The target is a leucine-rich repeat-containing protein 15-like protein from Curculionoidea.

Target sequence: MASATTVAAFFAFFSFVHVALSCQDTFFDTNVTLGGAKDIKTISGCFAPTESLIKVSFIQILDQNVTVLRKGAIYGLPNLVDIIIENSSVTDLDGGCFSNLPKLYLIKLRHNNFSTVREGVFNNLPVTELCLTNNSIESIHPKAFNDIPNLNSLILDQNRIGYWSSEWFQRSPNIAVLNFEYNWITNIPAKALQNVNGLHYNSNVKLNVSTQVYLNNNRIKYLSDGAFNGIEMFGWLFLHKNELEEISEASLGTLKKVDWVRLEHNQLKCIPKRLVDISPKVLWYIGNNPLTDECISWYENIRN

Starting minibinder: MDDEKILKLLKKAKKKIHKPSAVRLIARALNHQDEDAIEALFKKIEKKSNIEAIVDFMFEKDFPHPVIAIIYEILKDD

The two are predicted to dock like this:
């Protein structure tokens, strides 16, 4: 039959062909806009590394009916930089739906309808930005955002997330923007940001870029002691429009190096004077709280 | 809006941004942003509007958060 060398080449060929054909059909006459392949107006099956698709630099799918992004939905495209699938009724993301995308920078899946972020969907991708705005997300696998080494911006606003896990973001050290606005989070646990490095030198602009955390418009009643420990410099921490009744020095003690702290529209009677005293350049927004008369008098004297 | 037009606006607004890679980073982040919003942003920067107003404008116009972060860091040193 075949020599050992021929058999090895045959198996290598089958491995390559199997990987190239290893997708589960995801798209059905789906209208698309493709950078680098503008004459292609619809897609069926998968985005695979075919001659017509190999130069695709971005994929935009708007106002379609996709449903499930299955394994291999978008794979093997060496020039793909952006994936945008918006308002397209995506209800689930299978592990491996995005694979072998070495230049992938942005995934934007806004205004869809999936409730779970599974392990294997985003892991090991070279993405810098993940935008998952307005999807009804309520369940995030503990490892869902692990091992994304270039991830800088994670946007999860307008979902149904009711909890925070301190186990998130393992080996994703470059996250500097965390947006969880308009969710249902009730507390921030100890060590919530333990896997996040908050001080990043951006050589492109020759500046340190500080961490920006958006937790406004949630249902937060508690910040645990040490909740924000490990972040040396915050750009801002937005906690406005929550249900906070008190702030302790132990929960916000690392905020000595922060530019903005927004706490308006909570249930605060005051904030610790020491936090303001040791951080004279911090913009503390504490309006629209049931502040005591003593607190109001003290706050006005500190502010000037 | 293409990278060269964005570069001209950045040079006009802030002389600290001088590396081509920084321009490409910002241009990519603004790739799908409304051109009128981009021009309005740089006009506000050029006339030195209050930094908080500039940041609020960028949030209102749904600018990419990484771009908001970089622009804020650049402007707060002034």
């Amino acid at each position: 039959m075949a020599s050992a060398t021929t058999v090895a080449a045959f198996f290598a060929f089958f491995s390559f062909v199997h990987v190239a054909l290893s997708c589960q059909d995801t798209f059905f006459d789906t209208n698309v806009t493709l950078g680098g392949a503008k004459d292609i107006k619809t897609i069926s099956g998968c985005f695979a590394p075919t001659e017509s698709l190999i130069k695709v630099s971005f994929i935009q799918i708007l106002d379609q009916n996709v449903t499930v992004l299955r394994k291999g939905a978008i794979y093997g495209l060496p020039n793909l930089v952006d994936i945008i699938i918006e308002n397209s009724s995506v209800t689930d993301l299978d592990g491996g739906c995005f694979s072998n995308l070495p230049k992938l920078y942005l995934i934007k899946l806004r205004h869809n309808n999936f409730s779970t972020v599974r392990e294997g969907v985003f892991n090991n991708l070279p993405v810098t930005e993940l935008c998952l705005t307005n999807n009804s997300i309520e369940s995030i696998h503990p490892k869902a955002f692990n091992d994304i080494p270039n991830l800088n911006s994670l946007i999860l606003d307008q979902n149904r997330i009711g909890y925070w896990s301190s186990e998130w973001f393992q080996r994703s050290p470059n996250i500097a923007v965390l947006n969880f606005e308009y969710n249902w989070i009730t507390n921030i646990p100890a060590k919530a940001l333990q896997n996040v490095n908050g001080l990043h030198y951006n050589s492109n602009v020759k500046l340190n870029v500080s961490t920006q955390v958006y937790l406004n418009n949630n249902r937060i009643k508690y910040l645990s002691d040490g909740a924000f420990n490990g972040i040396e410099m915050f750009g801002w921490l937005f906690l406005h429009k929550n249900e906070l009744e008190e702030i302790s020095e132990a929960s916000l003690g690392t905020l000595k190096k922060v530019d903005w702290v927004r706490l308006e529209h909570n249930q605060l009677k005051c904030i610790p004077k020491r936090l303001v005293d040791i951080s004279p350049k911090v913009l503390w927004y504490i309006g629209n709280n049931p502040l005591t008369d003593e607190c109001i008098s003290w706050y006005e004297n500190i502010r000037n | 809006m293409d990278d060269e037009k964005i570069l001209k606006l950045l040079k006009k607004a802030k002389k600290k941004i001088h590396k081509p890679s920084a321009v490409r980073l910002i241009a990519r982040a603004l790739n799908h942003q409304d051109e009128d919003a981009i021009e309005a942003l740089f006009k506000k920067i050029e006339k030195k509007s209050n930094i908080e107003a500039i940041v609020d404008f960028m949030f209102e116009k749904d600018f990419p958060h990484p771009v908001i972060a970089i622009i804020y860091e650049i402007l707060k040193d002034d």

All structures and effects on binding described here come from computation, not from experiment.

## Step 1: S21D + K76Q

With S21D + K76Q, the binder ranks worse than the starting design, which remains the baseline. Neither has a reliable placement on the target, so contacts cannot explain the difference.

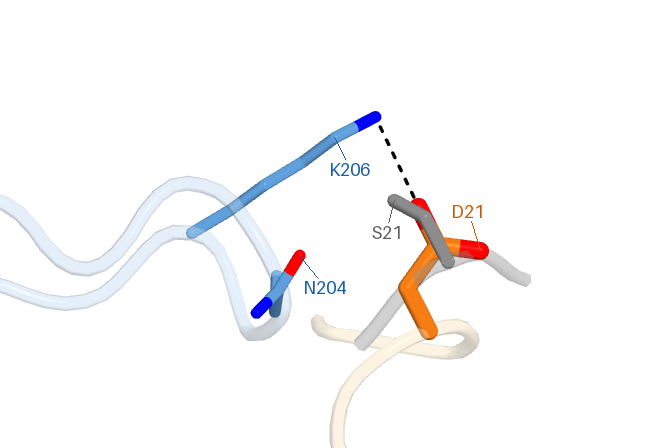
S21D near target N204 and K206, with the old side chain gray, the new one orange and target residues blue. In every panel, a dashed line is a polar contact in that particular model; the text counts only contacts that most of the models share.

## Step 2: R28A + Y72K

R28A + Y72K lowers computed binding and is discarded. The binding mode is still uncertain, leaving no contacts to compare.

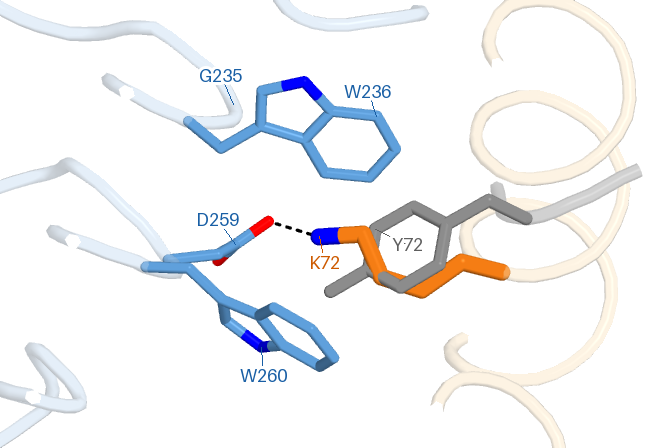
Y72K near target W236, D259 and W260.

## Step 3: L25M + H65K

L25M + H65K ranks far better and becomes the baseline. The binder now has a well-defined pose. M25, in helix 2, rests against target Y105 and N204, while K65, in helix 5, forms a salt bridge with target E181 and lies against Y214. Lysine is longer and more reliably charged than histidine, which plausibly suits this acidic partner, but neither replacement is tested alone.

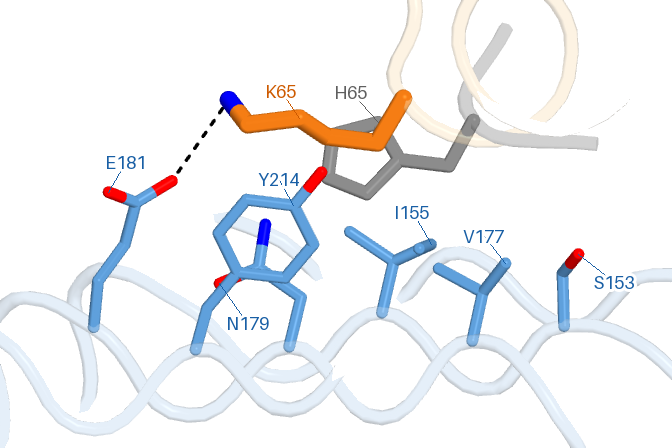
H65K near target N179, E181 and Y214.

## Step 4: R28V + A69L + I70L + E73K

Computed binding falls sharply with R28V + A69L + I70L + E73K, and the pose becomes unreliable. In the baseline, R28 pairs with target D82, I70 touches target V205, and E73 hydrogen-bonds to target S210. Valine cannot keep the salt bridge, and leucine may crowd the spot where A69 grazes target V177, V209 and Q212.

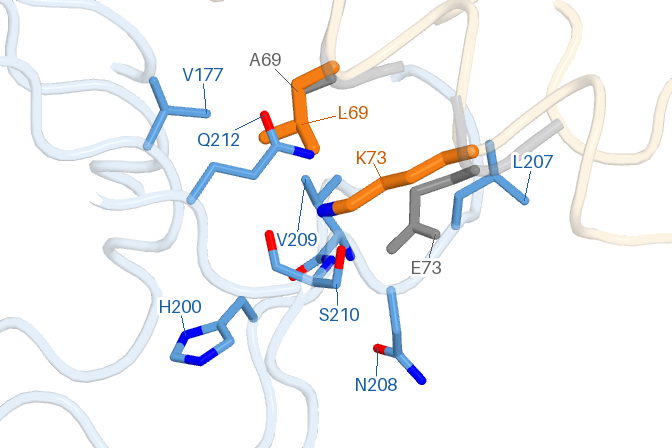
E73K and A69L laid onto the baseline pose, near target V177, V209, S210 and Q212.

## Step 5: R24Y + E73Q

R24Y + E73Q ranks about the same, and the baseline stays. Binder position 24 has no persistent target contact with either residue. Q73 keeps the hydrogen bonds that glutamate makes to target S210, including its backbone, suggesting that they need no negative charge.

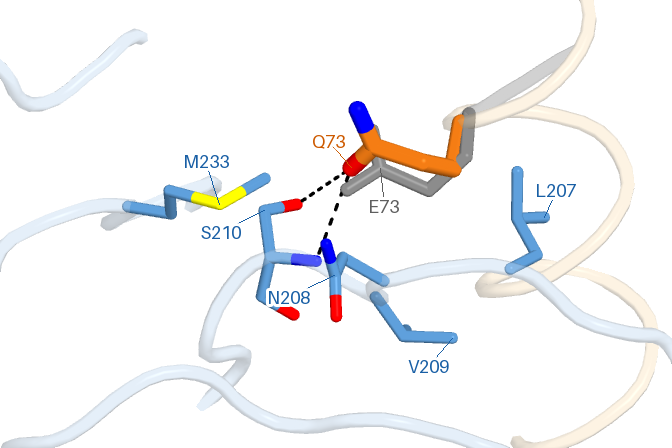
E73Q near target L207, V209 and S210.

## Step 6: K65E + P66E + I68E + Y72F

K65E + P66E + I68E + Y72F ranks far worse, with no dependable pose. In the baseline, K65 pairs with target E181 and P66 sits against target E129, S153 and I155, so glutamates here would probably be repelled. The variant also puts a charge where I68 meets target W236 and removes the Y72 hydroxyl that bonds to target D259.

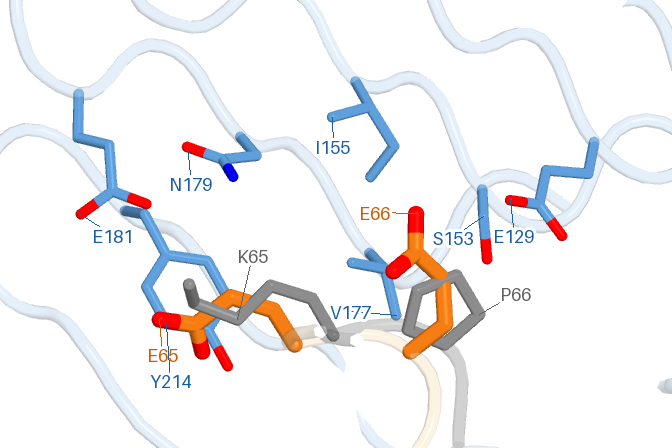
K65E and P66E laid onto the baseline pose, near target E129, I155 and E181.

## Step 7: R24Y + E52M + F59L + E73Q

Computed binding goes up with R24Y + E52M + F59L + E73Q, which becomes the baseline. In helix 4, M52 keeps glutamate's contact with target W260 but gives up L283 and a hydrogen bond to Y285. L59 stays against target Y214 and F238 and trades W236 for W260. Since R24Y + E73Q is neutral in step 5, the gain probably involves the helix 4 pair, whose flexible nonpolar side chains may fit this aromatic surface better.

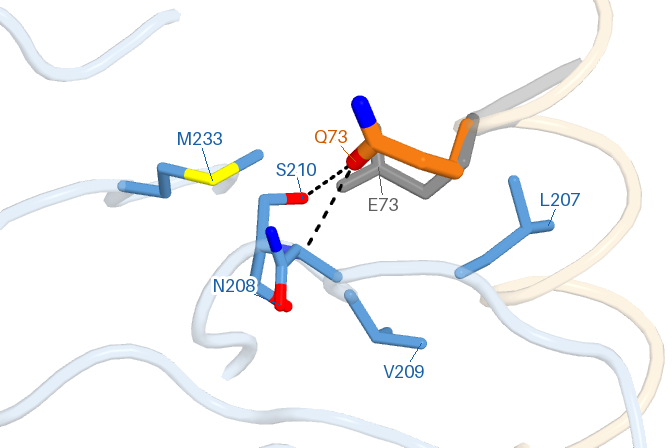
E73Q near target V209, S210 and M233.

## Step 8: R28K + Q73E

The design ranks worse with R28K + Q73E. K28 preserves the salt bridge to target D82 but loses arginine's contact with Y105, while E73 still bonds to target S210. Glutamate and glutamine look interchangeable in step 5, so losing arginine's broad, flat tip is the likelier cause.

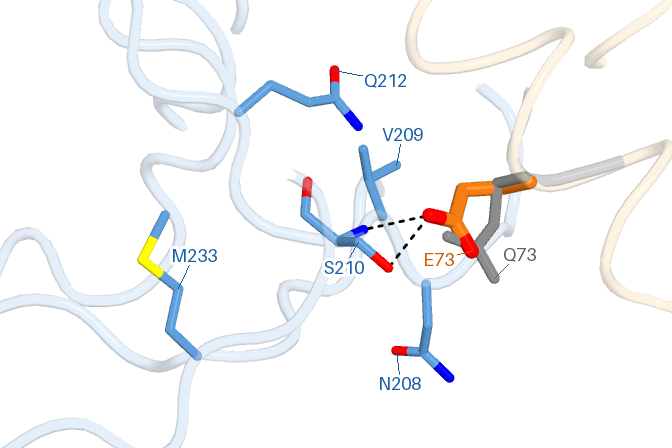
Q73E near target V209, S210 and Q212.

## Step 9: K65R + Q73M

K65R + Q73M brings computed binding down. R65 retains lysine's contacts with target E181 and Y214. M73 touches target V209 but cannot keep the hydrogen bonds to S210, a plausible cost. Binder L59 and P66 also lose touch with target W260 and E129, respectively.

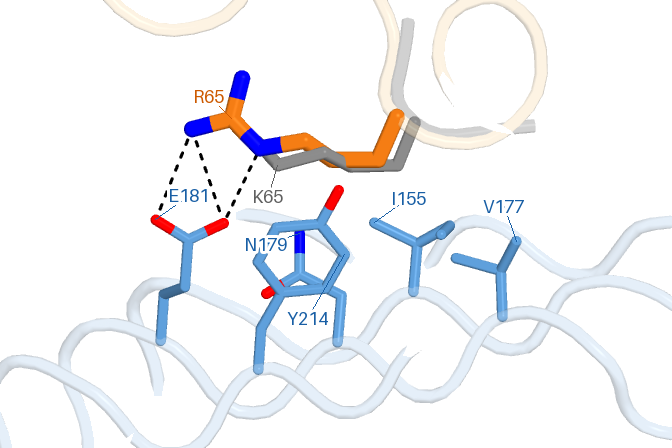
K65R near target E181 and Y214.

## Step 10: R28Y + P66H + I68F + D77L

R28Y + P66H + I68F + D77L ranks far worse and cannot be placed reliably. Tyrosine removes the charge that pairs with target D82, and the larger rings at binder positions 66 and 68 may crowd target E129 and W236. D77 only grazes target L207 in the baseline.

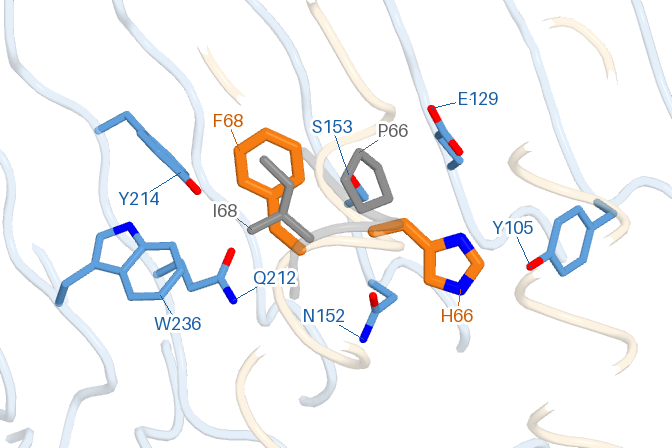
P66H and I68F near target E129, S153 and W236.

## Step 11: S21G + K65A + P66E + I74A

A large drop in computed binding follows S21G + K65A + P66E + I74A. G21 loses serine's hydrogen bonds to the backbone of target N204 and V205. A65 touches target V177 but forfeits the E181 salt bridge, and A74 scarcely reaches target L207. E66 bonds to target Y105 but sits close to the like-charged E129. Lost anchors and repulsion probably both contribute.

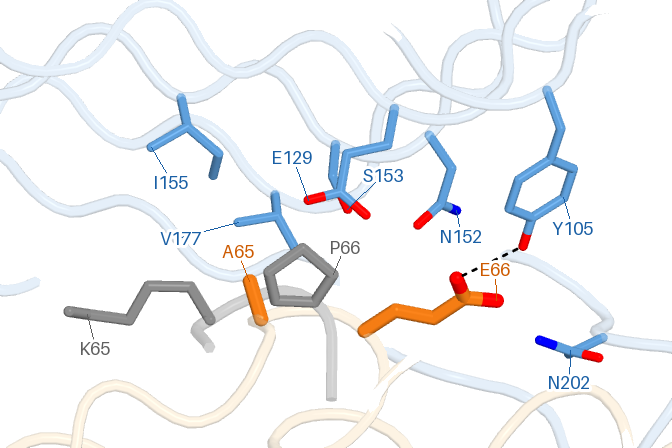
P66E and K65A near target Y105, E129 and V177.

## Step 12: R28T + M52E + D56E + A69K

R28T + M52E + D56E + A69K ranks worse. K69 reaches further than alanine, bonding to target N152 and lying against A176, V177, V209 and Q212. Binder E52 and E56 both keep contact with target W260. T28, however, loses target D82 and Y105, which may outweigh the added contacts.

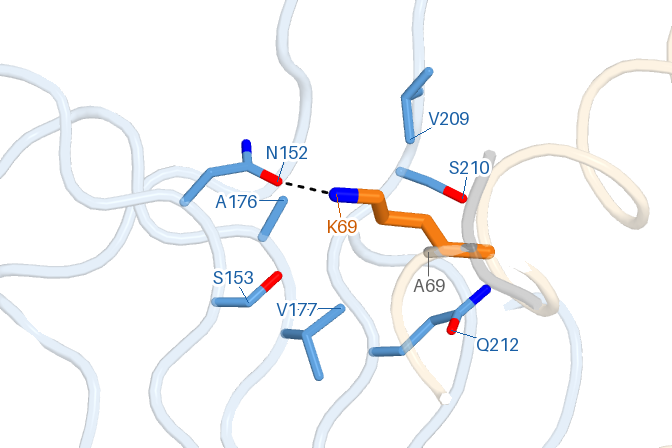
A69K near target N152, V177, V209 and Q212.

## Step 13: A22E + L59Y + Q73M + I74S

With A22E + L59Y + Q73M + I74S, computed binding goes down steeply and the pose shifts. Y59 gains hydrogen bonds to target E181, N216 and H240 but leaves W260. E22 moves from target V205 to N204, M73 loses the bonds to target S210, and S74 only brushes target L207. The new polar contacts apparently do not make up for a loosened hold on this target loop.

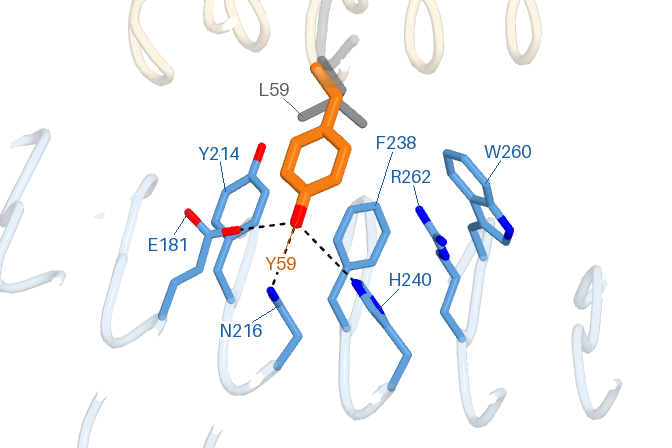
L59Y near target E181, N216, F238 and H240.

## Step 14: A69I + Y72N

A69I + Y72N ranks far worse, and the pose is again uncertain. Asparagine lacks the ring and reach that let Y72 lie against target W236 and bond to D259. Branched isoleucine may also fit poorly at binder position 69, where flexible lysine is accommodated in step 12.

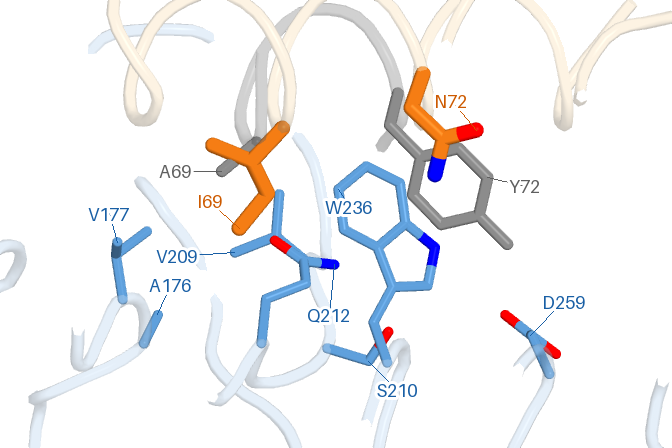
A69I and Y72N near target V177, Q212, W236 and D259.

## Step 15: K44R + D56E

K44R + D56E raises computed binding and is carried forward as the baseline. Position 44, in helix 3, has no lasting target contact either way. E56 stays against target W260 and, being longer than aspartate, reaches Y285 with a hydrogen bond. This is the likelier source of the gain, although the replacement is not isolated. Binder I74 loses its contact with target L207.

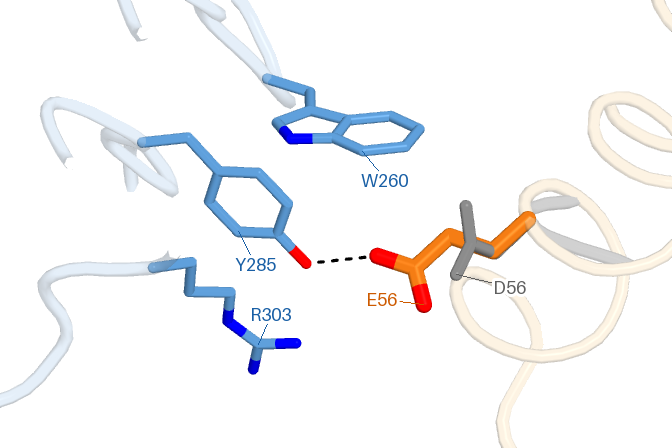
D56E near target W260 and Y285.

## Step 16: D3H + K19Q + P66S + I68N

The binder ranks worse with D3H + K19Q + P66S + I68N. H3 loses the salt bridge to target K38, and Q19 loses the hydrogen bond to the backbone of target K206. S66 bonds to target E129 but gives up proline's contacts with S153 and I155, while N68 leaves target W236. Any of these losses could contribute.

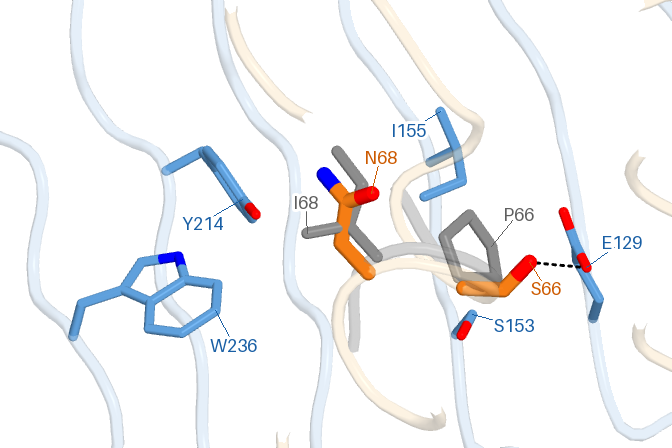
P66S and I68N near target E129, I155 and W236.

## Step 17: M25A + F63P

Computed binding drops markedly with M25A + F63P. Methionine rests against target V205, which alanine hardly reaches, and binder M1 and D3 lose target F58 and K38. Loop position 63 has no stable target contact either way, but proline might distort the approach to helix 5.

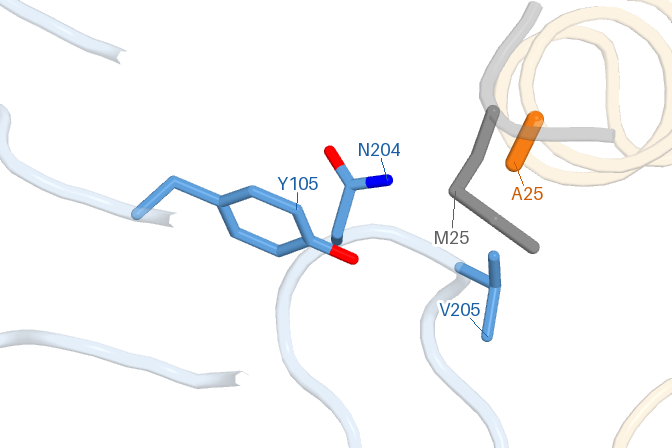
M25A near target Y105, N204 and V205.

## The final design

The best design is the baseline from step 15, which ranks far better than the start and has a confidently predicted interface. It carries R24Y + L25M + K44R + E52M + D56E + F59L + H65K + E73Q.

Final sequence: MDDEKILKLLKKAKKKIHKPSAVYMIARALNHQDEDAIEALFKRIEKKSNIMAIVEFMLEKDFPKPVIAIIYQILKDD

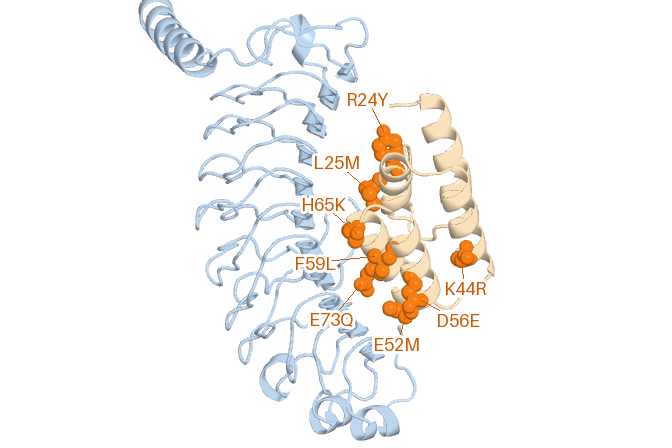
The final complex, with the target pale blue, the binder pale orange and side chains that differ from the start as orange spheres.

## What the predictions favor

The predictions favor nonpolar side chains against the target's aromatic patch of Y214, W236, F238 and W260, supplied by binder M52, V55, L59, I68 and Y72. Around it, they favor complementary charges: binder K65 with target E181, R28 with D82, D3 with K38, and K76 with D259. Binder E56 and Y72 add hydrogen bonds to target Y285 and D259.

The target loop from N204 to S210 appears to suit both kinds of contact. Binder A22, M25 and I70 cover target V205, while K19, S21 and Q73 bond to the loop's backbone. Glutamine or glutamate serves at position 73.

The designs that rank worse suggest avoiding acidic residues at binder positions 65 and 66, polar ones at 68, methionine at 73, alanine at 25, and the loss of R28, P66 or Y72. Compact alanine is the safest choice at 69. Because every step combines replacements, these preferences for single positions remain inferences.